How can a small protein hold a surface that is greasy in one patch and crowded with positive charge in the next? Oily side chains suit the first patch but leave the charges unanswered, while acidic ones suit the second but gain little from the first. That is the problem posed by this site on the target, a DUF3783 domain-containing protein from Oscillospiraceae. The binder is a minibinder of 94 residues.

Target sequence: MPKQTLLLYDPHGAPWVPKLRQMCAIQGLRLRTVEDADLGRPVAALAEGLRPAGEVQPFPPIPEPVLVFCSVGSQQLDRLLQALRKMEVPRTCLKAVLTQSNAQWPFYTLYEELSREREAMPG

Starting binder sequence: MSKEIKKAAVFFVRKKKPYGGYAVVIEGKISKKELAKIVNEAIKDAKTMEEKIKKTVEVLKKHGFKPNVVDQEDDDFLEKFGGKNIQVVTIEVV

Computed backbone of the complex, before any changes:
């Protein structure tokens, strides 16, 4: 079975990231960092740490943190989301779950969809 | 039936790029307060994460522990970091 994984993109060093890293270690959640050079890679490949050689479509930097939960059951996800609030992760922080439908999207494409969805919501 | 703290760790994390999280893991009984005390004294003049980790390993060996250094993003981190009864002292590195 795939390991429970959190993908973290953190362009500016958010103050809650050290606590997030500690939480991942204690909760048995594998942590993988996404870099600017990886924004064109499929989300599922990044979750497994795969960075094949060759050209990757370039994208501009994402201006804010993005969290992607991979292979995490719904009850565990609820607990993780509650933990994020206690660590002062903003409610507006972009968060997604890796699904079959978004697995092959470039990471940047997932960001665009999350950003669009957040702007479409009231408040 | 005895309950004992099976593992403890000093977890070094960078606040900025290049990112990293590294644990120095030990087995044995030690309070979180005592672990923090001996490690912070050992690293007070260290400038880099590498120096802080090295000094932490040295002082823990002097106190009779057998420390293991693990990178959070290595595939075997969770296996080496261990279970739920771990006390963690987190040290942020600029």
């Amino acid at each position: 079975m795939p390991k429970q994984t959190l993908l973290l993109y953190d362009p500016h060093g958010a103050p809650w990231v050290p606590k997030l890293r500690q939480m991942c270690a204690i909760q048995g959640l594998r942590l993988r960092t996404v870099e600017d050079a990886d924004l064109g890679r499929p989300v599922a490949a990044l979750a497994e740490g795969l960075r094949p050689a060759g050209e990757v479509q370039p994208f501009p930097p994402i201006p804010e943190p993005v969290l992607v939960f991979c292979s995490v059951g719904s009850q565990q996800l609820d607990r993780l989301l509650q933990a994020l609030r206690k660590m002062e992760v903003p409610r507006t922080c972009l968060k997604a779950v890796l699904t079959q439908s978004n697995a092959q999207w470039p990471f940047y494409t997932l960001y665009e969809e999350l950003s669009r969805e957040r702007e479409a919501m009231p408040g | 039936m005895s309950k004992e703290i099976k593992k403890a760790a000093v977890f070094f994390v960078r606040k900025k790029k290049p990112y990293g999280g590294y644990a120095v893991v030990i087995e044995g009984k030690i309070s979180k307060k005592e672990l923090a005390k001996i490690v912070n004294e050992a690293i007070k003049d260290a400038k880099t994460m590498e120096e802080k980790i090295k000094k932490t390993v040295e002082v823990l060996k002097k106190h009779g522990f057998k420390p293991n250094v693990v990178d959070q993003e290595d595939d075997d981190f969770l296996e080496k970091f261990g279970g739920k009864n771990i006390q963690v002292v987190t040290i942020e590195v600029v």

The structures and the effects on binding are all computed, taken from a structure prediction model's scoring of the interface; none is measured.

In the starting design, the binder's Phe11, Val13, Phe77, Leu78 and Phe81 cover the target's Pro18, Arg21, Gln22, Ala25, Ile26, Gly28 and Arg30. Binder loop residues Gln72, Glu73 and Asp75 face the target's Arg21, Arg32, Thr33 and Lys3. Each candidate below changes the current lead, which at first is this design.

What happens with Tyr19His + Phe77Met? Tyr19, in a binder loop, hydrogen-bonds to the target's Asp10 and to the backbone of Gly13, packing against both. Phe77, in helix 3, rests on Ala25. Predicted binding is sharply reduced, and the starting design stays the lead. The model no longer places the binder with confidence, so there are no new contacts to read. Methionine may cover Ala25 less well than the aromatic ring, but the pair cannot be separated.

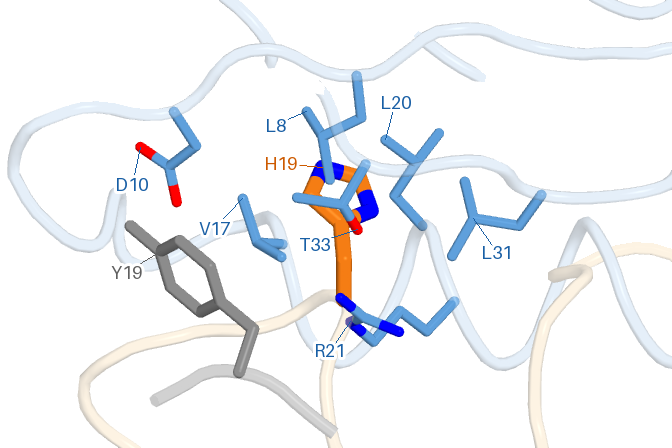
Tyr19His laid onto the earlier design's pose, with the old side chain gray, the new one orange, and target residues including Asp10, Arg21 and Leu31 blue. Throughout, dashed lines are the polar contacts of just the one model drawn; a bond that most other predictions lack is treated as absent in the text.

Can an aromatic ring stand in for an acid, as in Glu73Phe? Glu73 sits in a binder loop, where it forms a salt bridge with the target's Arg21 and a hydrogen bond to Thr33. This single mutation is predicted to weaken binding severely, so the lead is unchanged. No trustworthy placement emerges for Phe73. The likely reason is charge: phenylalanine cannot pair with Arg21 as glutamate does.

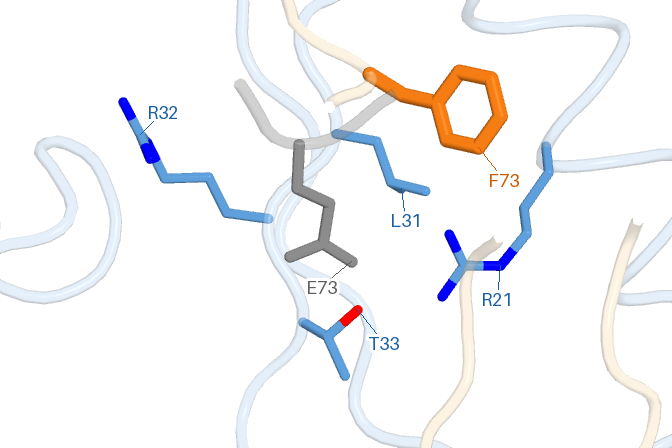
Glu73Phe laid onto the earlier design's pose, near the target's Arg21, Leu31, Arg32 and Thr33.

How much do side-chain length and reach matter in Gln72Gly + Glu92Asp? Loop residue Gln72 hydrogen-bonds to both the side chain and the backbone of the target's Arg21, and also packs on Leu31. Glu92, in strand 4, lies against Pro18. Together the mutations are predicted to destabilize the complex strongly, and the lead stands. The new interface is not resolved with any certainty. Glycine has no side chain to replace glutamine's contacts, which probably contributes, though the shorter acid at 92 may also matter.

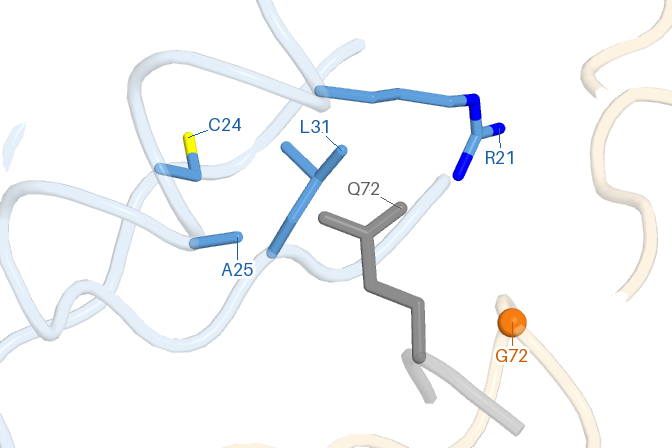
Gln72Gly beside the target's Arg21, Cys24, Ala25 and Leu31.

What does one extra carbon do in Val88Leu? Val88 is in strand 4 and has no steady contact with the target. Predicted binding is improved, and this candidate becomes the current lead, so Leu88 is carried forward. The new side chain packs on the target's Gln22 and Ile26. Leucine's greater size probably lets it reach a greasy surface that valine leaves uncovered, and no other mutation clouds the comparison.

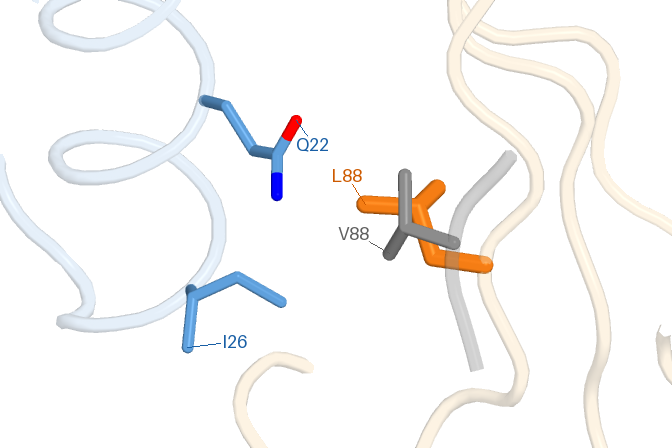
Val88Leu with the target's Gln22 and Ile26.

Do more polar or more acidic side chains fit in Phe11His + Gln72Glu + Lys84His? Phe11, in strand 1, packs on the target's Arg21 and Gln22. Gln72 has its hydrogen bonds to Arg21 and its packing on Leu31, and loop residue Lys84 lies on Ile26. The trio is predicted to weaken binding greatly, so the lead with Leu88 remains. The model cannot settle on a dependable arrangement. Histidine is smaller and more polar than phenylalanine, a plausible handicap at 11, but no single mutation can be blamed.

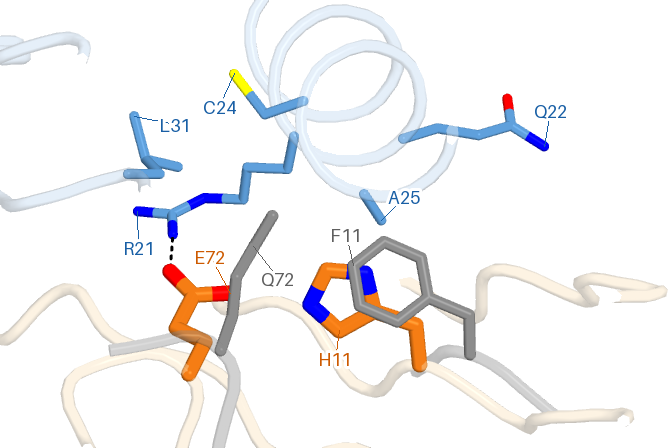
Phe11His and Gln72Glu among target residues including Arg21, Gln22, Ala25 and Leu31.

Is keeping the negative charge at 73 enough in Phe11Gln + Glu73Asp + Lys84Asp? Phe11 still covers the target's Arg21 and Gln22, and Lys84 still lies on Ile26. In this lead, Glu73 packs on Thr33 and hydrogen-bonds to its side chain and backbone. Predicted binding is reduced by a wide margin, and nothing is carried forward. The binder's position becomes uncertain, leaving no new contacts to interpret. Aspartate keeps the charge but is shorter, which may cost it the reach to Thr33; the other two mutations could be equally responsible.

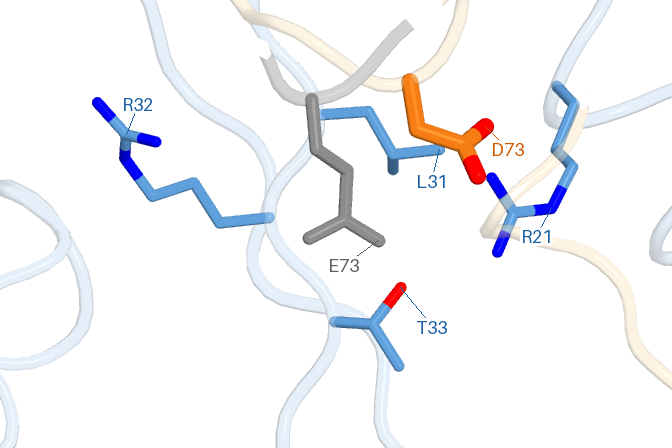
Glu73Asp laid onto the earlier design's pose, near the target's Arg21, Leu31, Arg32 and Thr33.

What if an acid is placed near an arginine by Gly20Asp? Gly20 is in a binder loop and only grazes the target's Arg21. The mutation is predicted to destabilize the complex severely, and the lead holds. Asp20 has no reliably predicted contacts. Opposite charges should attract here, so the contacts do not explain the result.

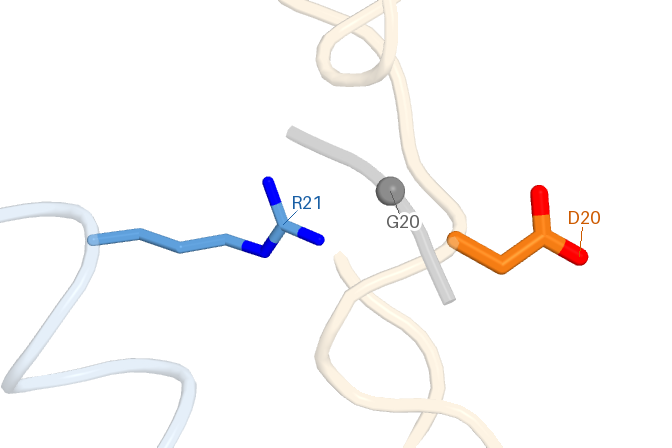
Gly20Asp beside the target's Arg21.

How does the greasy patch respond to Val13Asn + Leu78Thr + Leu88Gln? Strand 1 residue Val13 packs on the target's Pro18 and Arg21. Leu78, in helix 3, covers Gly28, Leu29 and Arg30, while Leu88 touches Gln22 and Ile26. Predicted binding is drastically reduced, so all three original residues stay. The docked arrangement loses its certainty. All three replacements are more polar, which probably suits these largely nonpolar contacts less well, but their separate shares are unknown.

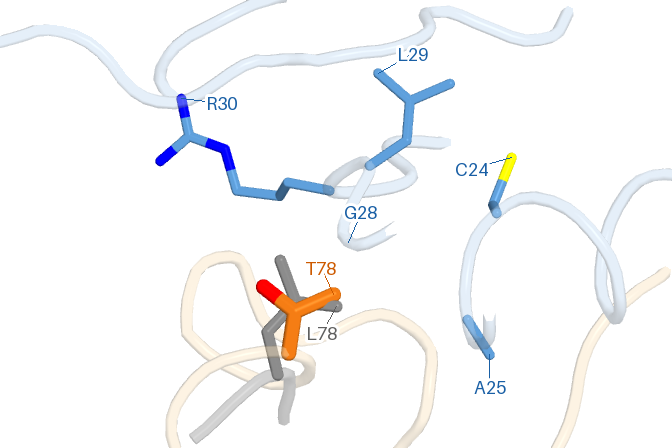
Leu78Thr laid onto the earlier design's pose, near target residues including Ala25, Gly28, Leu29 and Arg30.

Does an acid fare differently one residue further along, in Gly21Asp? Gly21 begins from a slight contact with the target's Arg21, this time from strand 2 of the binder. The mutation is predicted to weaken binding strongly, and the lead does not change. Again, the model offers no firm position for the new side chain. Charge alone would favor aspartate beside arginine, so something the contacts do not show must outweigh it.

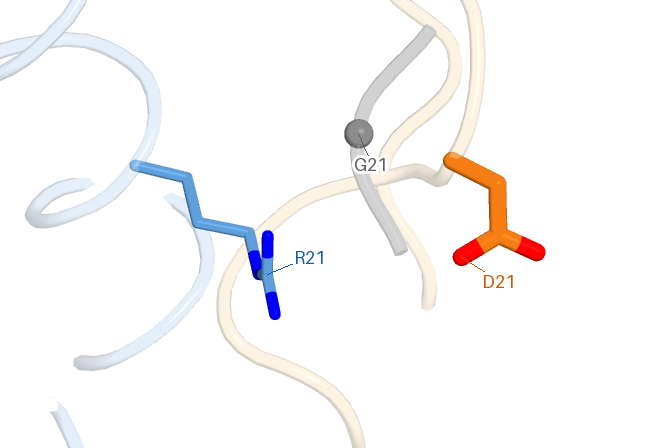
Gly21Asp laid onto the earlier design's pose, beside the target's Arg21.

Is there room for a large ring in Gly83Tyr? Gly83 is a loop residue that just brushes the target's Ala25 and Ile26. Predicted binding is heavily reduced, and glycine stays in the lead. Tyr83 cannot be placed with confidence. Its bulk is the likely problem, since glycine already sits close to the target there.

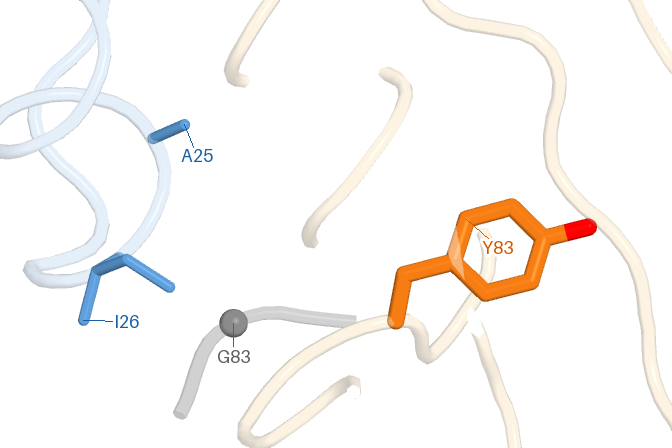
Gly83Tyr laid onto the earlier design's pose, near the target's Ala25 and Ile26.

What follows from Tyr19Lys + Gly20Gln + Glu92Phe? In the current lead, Tyr19 packs on the target's Asp10 and Gly13 and hydrogen-bonds to the backbone of Gly13. Gly20 skims Arg21, and Glu92 rests on Pro18. The combination is predicted to destabilize the complex markedly, so none of it is kept. No dependable interface forms in the model. The contacts do not single out a cause among three such different changes.

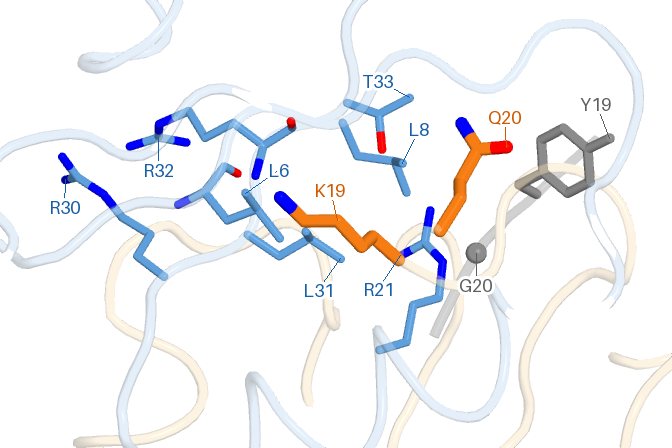
Tyr19Lys and Gly20Gln laid onto the earlier design's pose, near target residues including Arg21, Arg30 and Arg32.

Can the binder give up a ring and reshape a helix position in Tyr19Ala + Leu78Pro? Tyr19 has the Gly13 and Asp10 contacts just described, and Leu78 covers the target's Gly28, Leu29 and Arg30. Predicted binding is improved, and both mutations join Leu88 in the new lead. Ala19 makes only slight contact with Arg21, while Pro78 keeps its packing on Gly28 and Arg30. Elsewhere, Lys15 now packs on Pro18, Asp75 forms a salt bridge with Arg30, and Glu79 forms one with Lys3. These added charge pairs may repay the lost tyrosine contacts, but the two mutations are not tested apart.

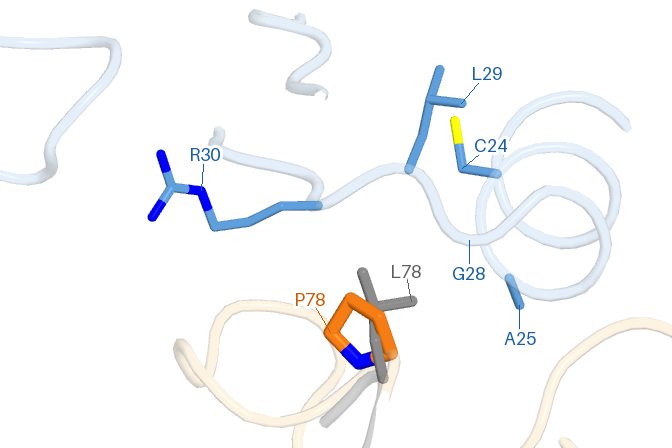
Leu78Pro with target residues including Gly28, Leu29 and Arg30.

Would a larger ring at one position and a more polar one at another work, as in Phe11Trp + Phe81His? Phe11 packs on the target's Arg21 and Gln22, and Phe81, in helix 3, packs on Ala25. The pair is predicted to weaken binding profoundly, so both phenylalanines remain. The model loses its firm placement of the binder. Histidine's polarity may suit Ala25 poorly, and tryptophan's extra size may not fit, but the data cannot divide the effect.

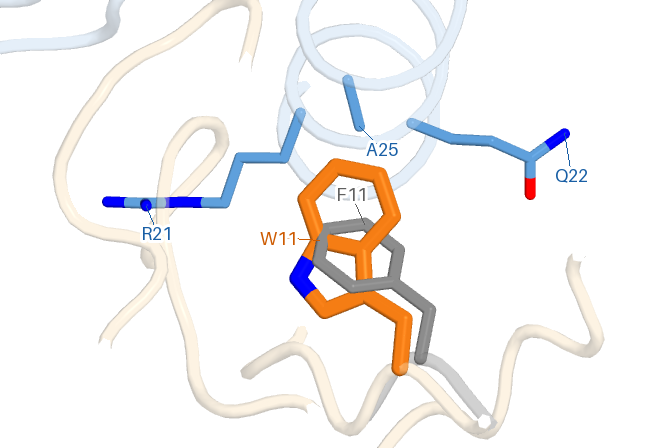
Phe11Trp laid onto the earlier design's pose, near the target's Arg21, Gln22 and Ala25.

What does a shift toward negative charge do in Arg14Glu + Gly21Ala + Lys33Glu? Arg14, in strand 1, and Gly21, in strand 2, each have slight contact with the target's Arg21. Lys33, in helix 1, has no steady contact. The trio is predicted to strengthen binding, and all three mutations are carried forward. Glu14 now lightly touches Pro18, Ala21 stays near Arg21, and Glu33 still touches nothing steadily. In addition, the backbone of Ala19 hydrogen-bonds to Arg21, and Glu73 packs on Leu31. Removing a positive charge near Arg21 may ease repulsion, though the gain belongs to the trio.

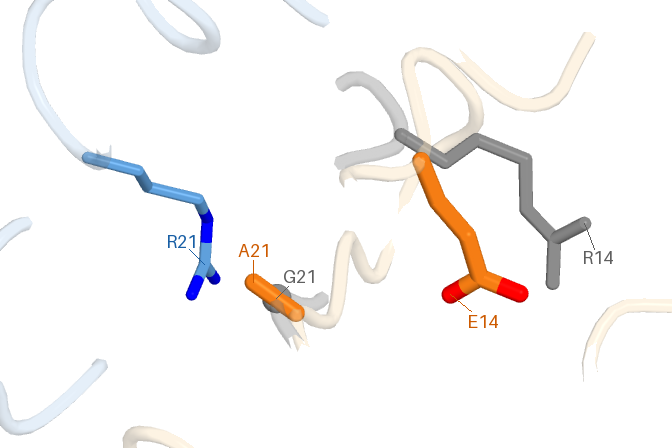
Arg14Glu and Gly21Ala beside the target's Arg21.

Can aliphatic side chains serve in Phe11Leu + Asp75Ile? Phe11 now packs on the target's Arg21, Gln22 and Ala25. Loop residue Asp75 forms salt bridges with Lys3, Arg30 and Arg32, and its backbone hydrogen-bonds to Lys3. Predicted binding is severely reduced, and the lead survives intact. No confident interface remains to examine. Isoleucine cannot answer three positive charges, a likely part of the loss, while leucine's missing ring may add to it.

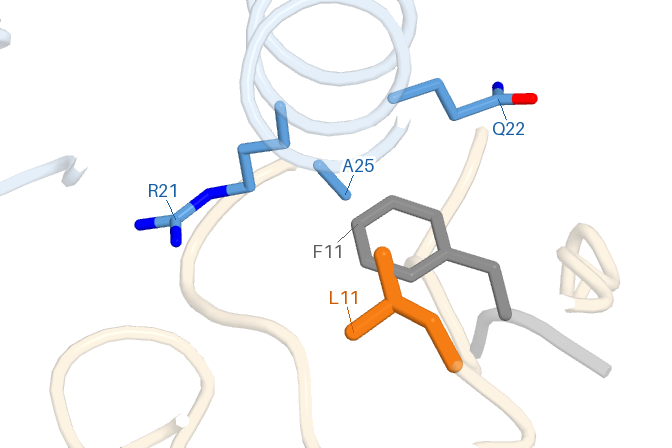
Phe11Leu with the target's Arg21, Gln22 and Ala25.

How much bulk does position 21 accept in Ala21Ile + Asp76Gly? Ala21 lightly touches the target's Arg21, and loop residue Asp76 lightly touches Lys3. Together the mutations are predicted to destabilize the complex strongly, and the lead is retained. Where the altered side chains would sit is unclear. Isoleucine may be too large beside Arg21, but losing the acid near Lys3 could also contribute.

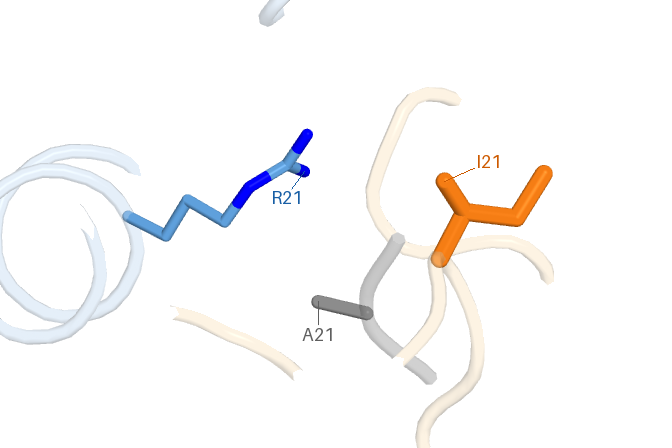
Ala21Ile laid onto the earlier design's pose, beside the target's Arg21.

The best design overall is therefore the lead carrying Arg14Glu, Tyr19Ala, Gly21Ala, Lys33Glu, Leu78Pro and Val88Leu. Its predicted binding is greatly improved over the starting design.

Final binder sequence: MSKEIKKAAVFFVEKKKPAGAYAVVIEGKISKEELAKIVNEAIKDAKTMEEKIKKTVEVLKKHGFKPNVVDQEDDDFPEKFGGKNIQLVTIEVV

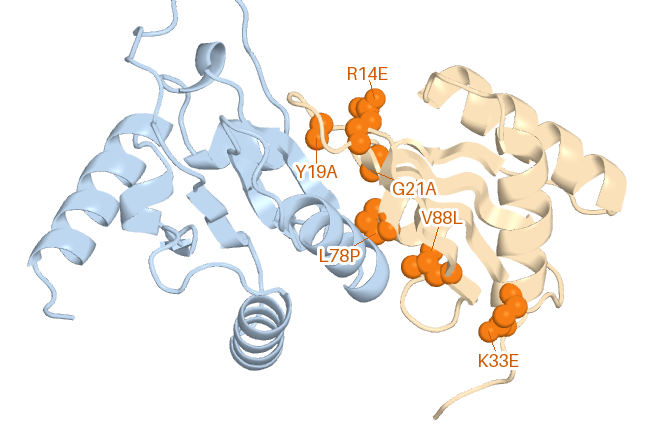
The whole final complex, with the target pale blue, the binder pale orange, and the side chains that differ from the start shown as orange spheres.

What does this target want from a binder? The predictions favor nonpolar side chains over its greasy patch: Phe11 across Arg21, Gln22 and Ala25, Phe77 and Phe81 on Ala25, and Leu88 on Gln22 and Ile26. Only the gain from valine to leucine at 88 is isolated. At 11, histidine, glutamine, tryptophan and leucine all accompany large losses, but always alongside other mutations.

For the charged patch, the predictions favor acids that reach the target's basic residues: Glu73 toward Arg21, Asp75 toward Lys3, Arg30 and Arg32, and Glu79 toward Lys3. Replacing Glu73 with phenylalanine is harmful by itself; the case for Asp75 is less certain. Gln72 is also worth keeping for its hydrogen bonds to Arg21.

Small residues suit the tight spots. Gly20 and Gly83 are best left alone, given the losses from Gly20Asp and Gly83Tyr. Position 21 accepts alanine in a successful trio, but aspartate alone is harmful. Ala19 and Pro78 work as a pair, with their separate effects unknown. Above all, the predictions advise against adding bulk at the close-fitting glycines, polar groups on the greasy patch, or an acid near an arginine on the strength of charge alone.